Tuning a nanobody against UPF0102 protein EYQ27_14335

An arginine on a strand, with a second arginine in the loop right beside it, marked the site on this target, the UPF0102 protein EYQ27_14335 from Gemmatimonadota. The site also took in a helix and another strand. Every structure and binding outcome here was predicted by computer, and none was measured.

Target sequence: MAVSPHHGPHALGRRGEQLAIQYLSAAGWTILAGNYRFGRREVDLVVRRAGLIAFVEVKTRAGDGYGRPEDALTWKKRREIEAVAAEYLVRHPVHEAQIRFDVIAIEVGPDRGVTRLEHIEDAWRPGWR

Starting nanobody: QLQLVETGGGLVKPGGSLRLSCVVSGFTLSDYLMAWVRQAPGKELEWVSDITPDVGLSYYADSVKGRFTISTDNAKNTLYLQMSSLKPEDTAVYYCARIEFSGGRAFVYWGQGTQVTVSS

The predicted pose of the binder on its target:
């Protein structure tokens, strides 16, 4: 069977998450959790470097013409990630940790090569605005 | 100045119902992520339910889904947990919590808790 194993949006999303993990690991982050869930809500990655815990949402796109990755991250989604982070921190106490909410935006070309990877540190703060 | 006061706990038989209330003062309830968190004797804290009033979303632990309902009355600055079909494993101290992210850190403000005991 001649099958291209990674077509469609869900395969692209898994590829993006793998790329984000590789990037974060190479940048010295420890992956504490992937696809951390409470109920139907999920944050893609929970990562730690020294005294900082980041809750990371990965946005993967094919092609061009879409705005900035943080522009697609709705107010409602931000609140959902914040709630998951709160649940995580209550369940996994980390003394005196700083926390941050990040976005990793990834664009993949027609040949499945990465054309852009952007780690947007501190992409939003709870209560921002 | 900031206060969270839980009431409504008590002794109830299995299958019974209770409504917990958390009256808050010193802040506007609808501005914050609010949660009910419980601790059974000798157990770790368990996140039961939360509500994000500004987006109108509520979520539940699998252990209580379908039996518990979180809600708010913003005019009364009160958070509720309606509990039905109660089971002995729901026995715990129930805490109202406000979650605040400030200065790059998370702060959890707790009430004193209210005891729920489900026993025949």
């Amino acid at each position: 069977m001649a099958v291209s194993p990674h077509h469609g949006p869900h395969a692209l999303g898994r590829r993006g998450e793998q790329l984000a993990i590789q990037y974060l690991s190479a940048a010295g982050w420890t992956i504490l959790a992937g696809n951390y869930r409470f109920g139907r809500r999920e944050v893609d990655l929970v990562v730690r470097r020294a005294g900082l815990i980041a809750f990371v949402e990965v946005k993967t796109r094919a092609g061009d013409g879409y705005g900035r990755p943080e522009d697609a991250l709705t107010w409602k989604k931000r609140r959902e990630i914040e709630a998951v982070a709160a649940e995580y921190l209550v369940r996994h106490p980390v003394h005196e940790a700083q926390i941050r909410f990040d976005v990793i935006a990834i664009e993949v070309g027609p040949d499945r090569g990465v054309t852009r990877l952007e780690h947007i540190e501190d992409a939003w703060r709870p209560g921002w605005r | 100045q900031l206060q969270l006061v839980e009431t409504g706990g008590g002794l109830v038989k299995p299958g019974g119902s209770l409504r917990l209330s958390c009256v808050v003062s010193g802040f506007t309830l609808s501005d914050y992520l609010m949660a009910w968190v419980r601790q059974a004797p000798g157990k770790e804290l368990e996140w039961v339910s939360d509500i994000t009033p500004d987006v109108g979303l509520s979520y539940y632990a699998d252990s209580v889904k379908g039996r518990f309902t979180i809600s708010t009355d913003n005019a009364k600055n009160t958070l509720y947990l309606q509990m039905s079909s109660l089971k002995p494993e729901d026995t715990a101290v129930y805490y109202c919590a406000r979650i605040e992210f400030s200065g790059g850190r998370a702060f959890v403000y707790w009430g004193q808790g209210t005891q729920v005991t489900v026993s025949s």

Numbering is sequential along each chain, without an antibody scheme. All mutations were in the binder, and each mutant was compared with the parent, meaning the best design up to that point.

1. R105→H in CDR3 was predicted to diminish binding. Histidine still lay against target Q98 but lost the salt bridge to target E96, probably because it is shorter and mostly uncharged. Binder A61 also lost contact with target F38.

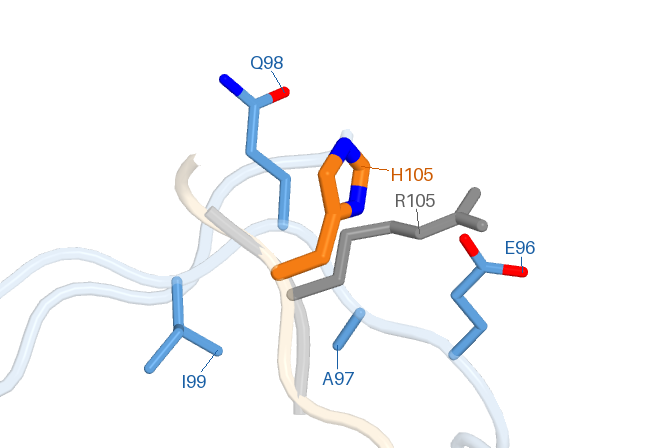
R105→H near target E96 and Q98, with the old side chain gray, the new one orange and target residues blue. Here and below, any dashes link polar atoms that lie close in one sampled model; a bond that most other predictions lack is treated as absent in the text.

2. D50→T in CDR2 came out far behind in the prediction. The aspartate had formed a salt bridge with target R41, which neutral threonine cannot do. The mutant could not be placed reliably, so blaming the lost charge remained an inference.

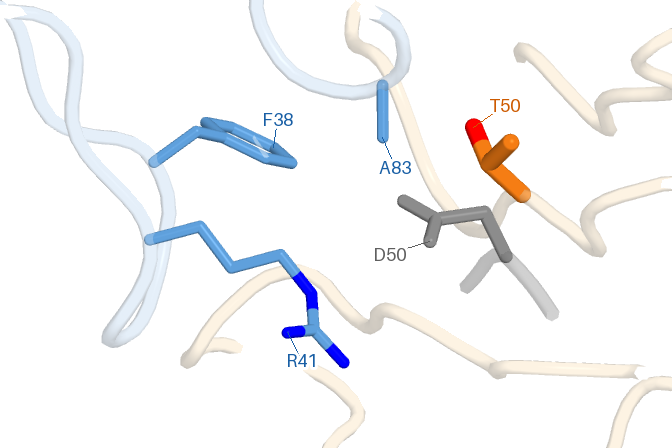
D50→T with target F38, R41 and A83.

3. D54→R in CDR2 with E100→Y in CDR3 was expected to reduce affinity. Binder D54 had paired with target R79, while E100 had no consistent partner. Repulsion between arginines was plausible, but no dependable complex emerged and neither mutation was tested alone.

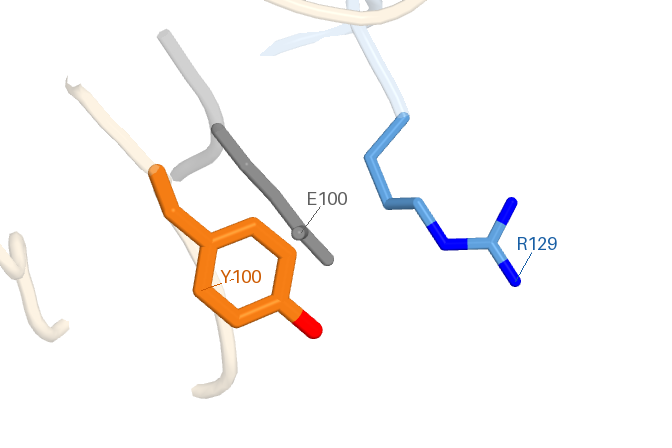
E100→Y with target R129.

4. A106→L in CDR3 was predicted to boost binding, and this mutant became the parent. Alanine had only grazed target L89 and I99, whereas leucine settled against A86 and L89 on the target helix, apparently covering more nonpolar surface. Binder F101 gained contact with target A85, while binder I99 eased off target A86.

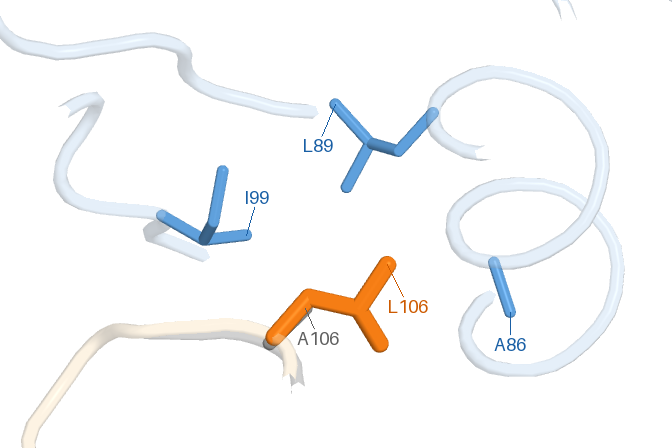
A106→L with target A86, L89 and I99.

5. With D50→N in CDR2 and L106→N in CDR3, the modelled interaction got much weaker. One mutation removed the charge facing target R41, and the other put a polar amide where leucine had met target A86 and L89. Either could have been responsible, and the binding geometry was too uncertain to tell.

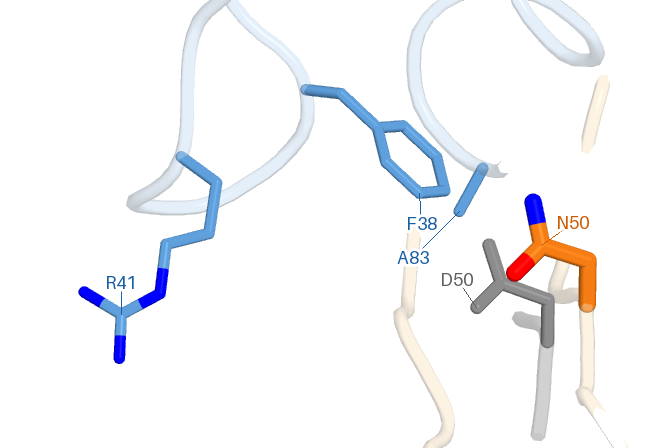
D50→N with target F38, R41 and A83.

6. I99→Q in CDR3 was expected to give a far weaker binder. The isoleucine only brushed target A86 in the parent and the mutant had no trustworthy placement, so contacts did not explain the drop. Perhaps this nonpolar side chain supported the shape of CDR3.

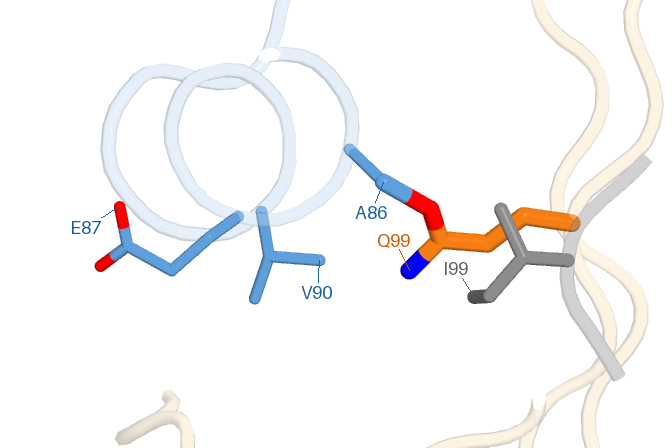
Binder I99→Q with target A86, E87 and V90.

7. D54→L in CDR2 plus R105→W in CDR3 was predicted to diminish binding sharply. Binder D54 had touched target W75 and paired with R79, while binder R105 by now only skimmed target A97, Q98 and I99. The missing charge or the bulky tryptophan might have been at fault, but no reliable structure distinguished them.

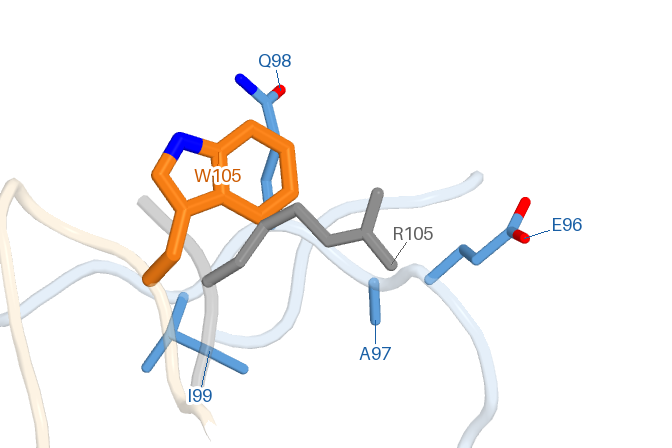
R105→W with target E96, A97, Q98 and I99.

8. R105→K in CDR3 was expected to enhance affinity and was carried forward. In place of the parent arginine's glancing contacts, lysine made a salt bridge to target E96 and rested on target Q98. Arginine had done the same in the starting design, so lysine may simply have fitted better beside the new binder L106.

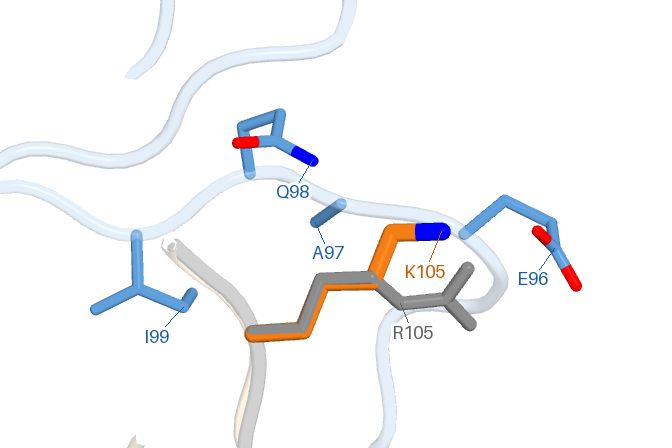
R105→K with target E96, A97, Q98 and I99.

9. D50→F and D54→Q, both in CDR2, left the modelled interaction far weaker. The salt bridges to target R41 and R79 both vanished, as did the hydrogen bond from binder Y59 to target E80, and packing along the helix shifted. Phenylalanine did reach target F38 and E87, but that seemed a poor trade for the charge pairs.

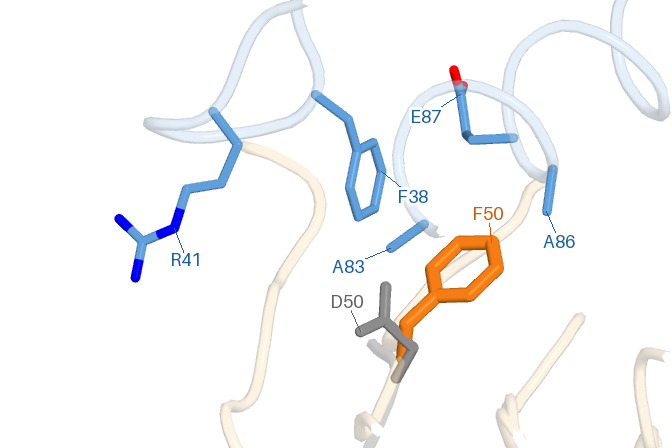
D50→F with target F38, R41 and E87.

10. S102→R with K105→I, both in CDR3, came out behind in the prediction. Position 102 had no lasting target contact before or after. Isoleucine gave up the salt bridge to target E96 and hardly met Q98, making it the likelier cause, although it was not isolated.

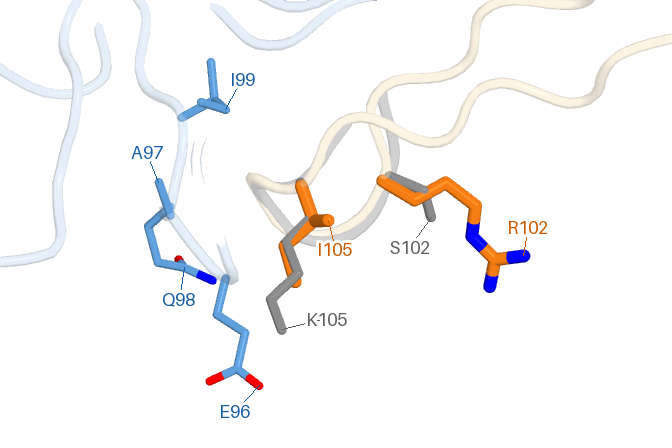
K105→I and S102→R with target E96, A97, Q98 and I99.

11. L57→E in CDR2 with F107→H in CDR3 was expected to make a stronger binder, and both entered the parent. Leucine had merely leaned on target K76, whereas glutamate formed a salt bridge with it. Position 107 had no steady partner in either form, and binder Y59 lost its packing against target E80. The new charge pair offered an explanation, but the two mutations were never separated.

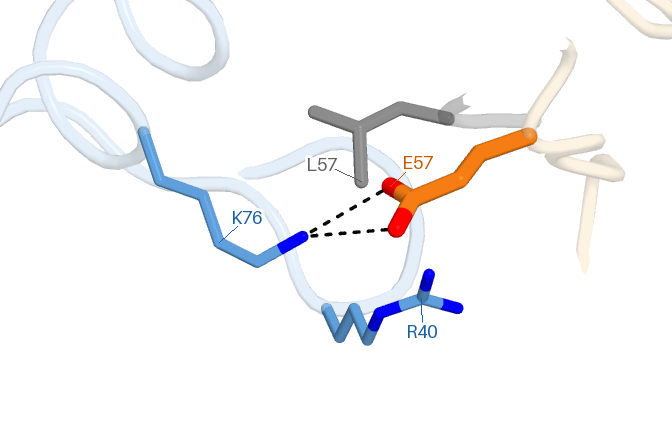
L57→E with target R40 and K76.

12. F101→Y in CDR3 was expected to reduce affinity greatly. The phenylalanine had sat in a largely nonpolar pocket formed by target E82, A85, A86, L89, I99, F101 and P126. The mutant's position was uncertain, but the pocket probably lacked room or a hydrogen-bond partner for the added hydroxyl.

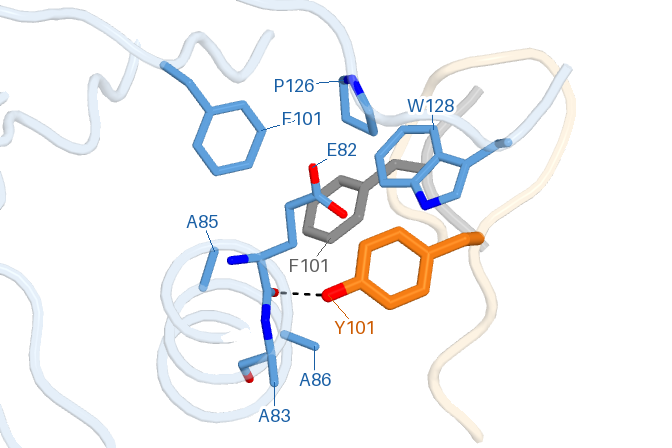
Binder F101→Y with target E82, A85, A86, F101 and P126.

13. With P53→M and Y59→D in CDR2, the modelled interaction got stronger, and both were kept. Tyrosine had lain against target F38, R40 and R41, hydrogen bonding to R40. Aspartate contacted target F38, G39 and R40, hydrogen bonded to the R40 backbone and added a salt bridge to R41, a sensible match for this basic patch. Binder S58 gained a backbone hydrogen bond to target R40, and binder V55 met target K76 and R79. Neither residue at position 53 consistently touched the target.

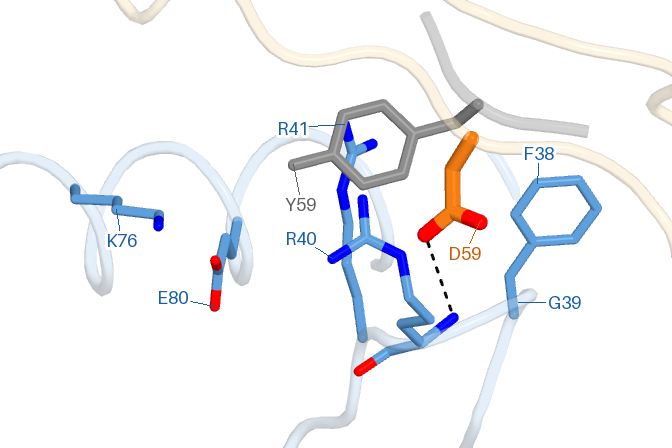
Y59→D with target F38, G39, R40 and R41.

14. D59→E in CDR2 left predicted binding about unchanged, so the parent kept aspartate. Glutamate held the hydrogen bond to the target R40 backbone and moved the salt bridge from target R41 to R40. The neighbouring arginines appeared to accommodate either length of acid.

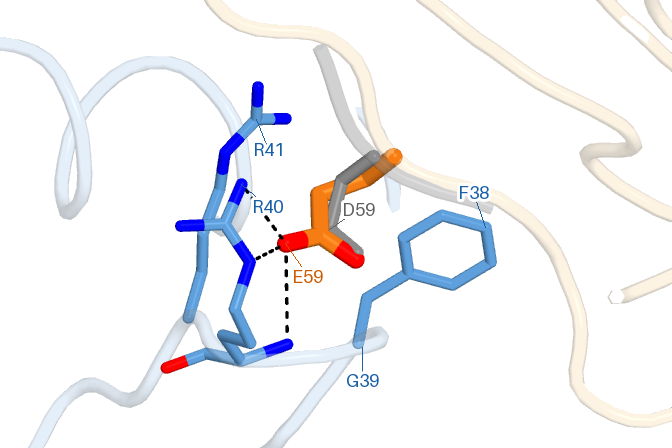
D59→E with target F38, G39, R40 and R41.

15. The CDR2 reversion D59→Y was predicted to diminish binding. Tyrosine touched target F38 and R41, but the salt bridge disappeared, along with the hydrogen bonds from binder positions 58 and 59 to target R40. Because binder M53 stayed in place, this isolated a predicted benefit of aspartate at 59.

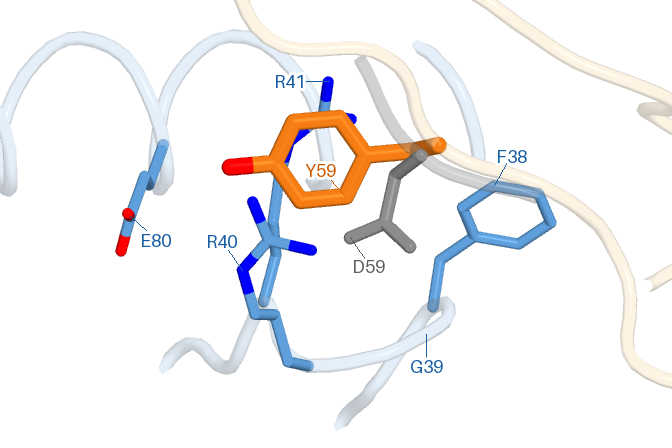
D59→Y with target F38, R40, R41 and E80.

16. S58→D in CDR2 with G104→Y in CDR3 came out about level in the prediction, and neither was kept. Both positions retained their backbone hydrogen bonds, 58 to target R40 and 104 to target I99, which may explain the tolerance. Tyrosine added packing against target Q98, D122 and R125 and hydrogen bonds to the latter two, and binder D59 added packing against target R41. The contacts did not explain why these brought no gain.

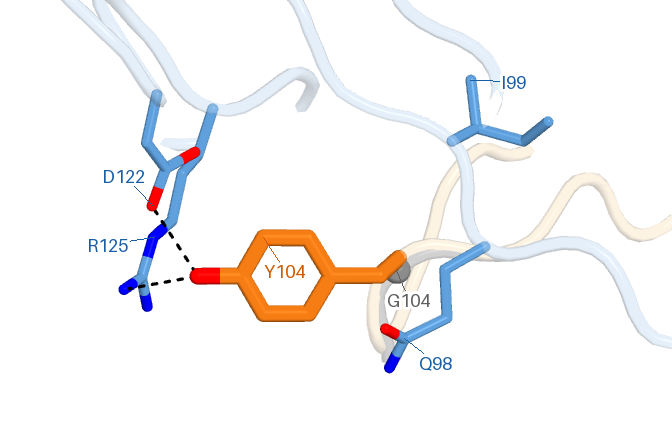
G104→Y with target Q98, I99, D122 and R125.

17. F101→Y in CDR3, retried on the newer parent, again came out far behind in the prediction. Tyrosine touched target F101, R125 and P126 but lost target E82, A85, A86, L89 and I99, suggesting that the hydroxyl displaced the ring from its pocket. Binder I99 regained target A86, while binder V55 lost target K76 and R79.

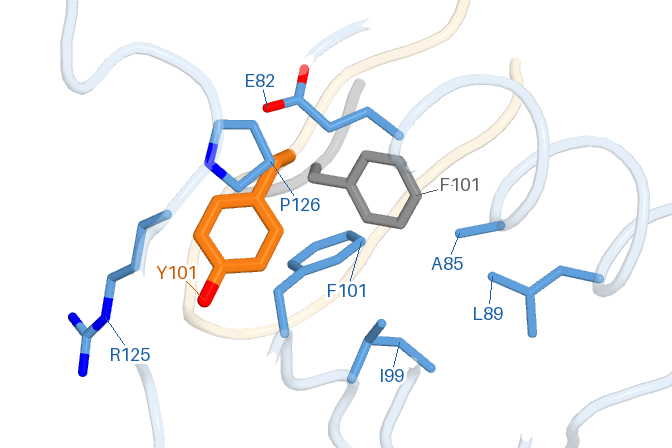
Binder F101→Y with target E82, L89, F101, R125 and P126.

The best design overall was mutant 13, which carried P53→M, L57→E, Y59→D, R105→K, A106→L and F107→H. It was expected to be a far stronger binder than the starting nanobody, and its interface was modelled with confidence.

Final sequence: QLQLVETGGGLVKPGGSLRLSCVVSGFTLSDYLMAWVRQAPGKELEWVSDITMDVGESDYADSVKGRFTISTDNAKNTLYLQMSSLKPEDTAVYYCARIEFSGGKLHVYWGQGTQVTVSS

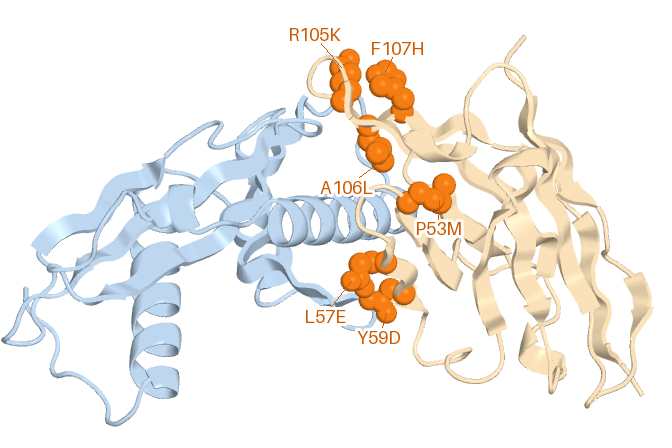
The whole final complex, with the target pale blue, the binder pale orange and side chains that differ from the start as orange spheres.

Against this target, the predictions favored an acidic CDR2 facing the basic patch. Binder D50 and D59 paired with target R41, binder D54 with target R79, and binder E57 with target K76 and R40. Glutamate served about equally well at 59. Every mutant lacking the acid at 50 or 54 fell behind, although 54 was never changed alone.

In CDR3, they favored phenylalanine at 101 for the nonpolar pocket, leucine at 106 against the helix, lysine at 105 for target E96, and keeping isoleucine at 99. Binder L33, L45 and W47 also covered the helix but were never varied. The changes to avoid, by these predictions, were removing the paired charges, adding a hydroxyl to the binder's ring at 101, and putting a polar glutamine at binder position 99.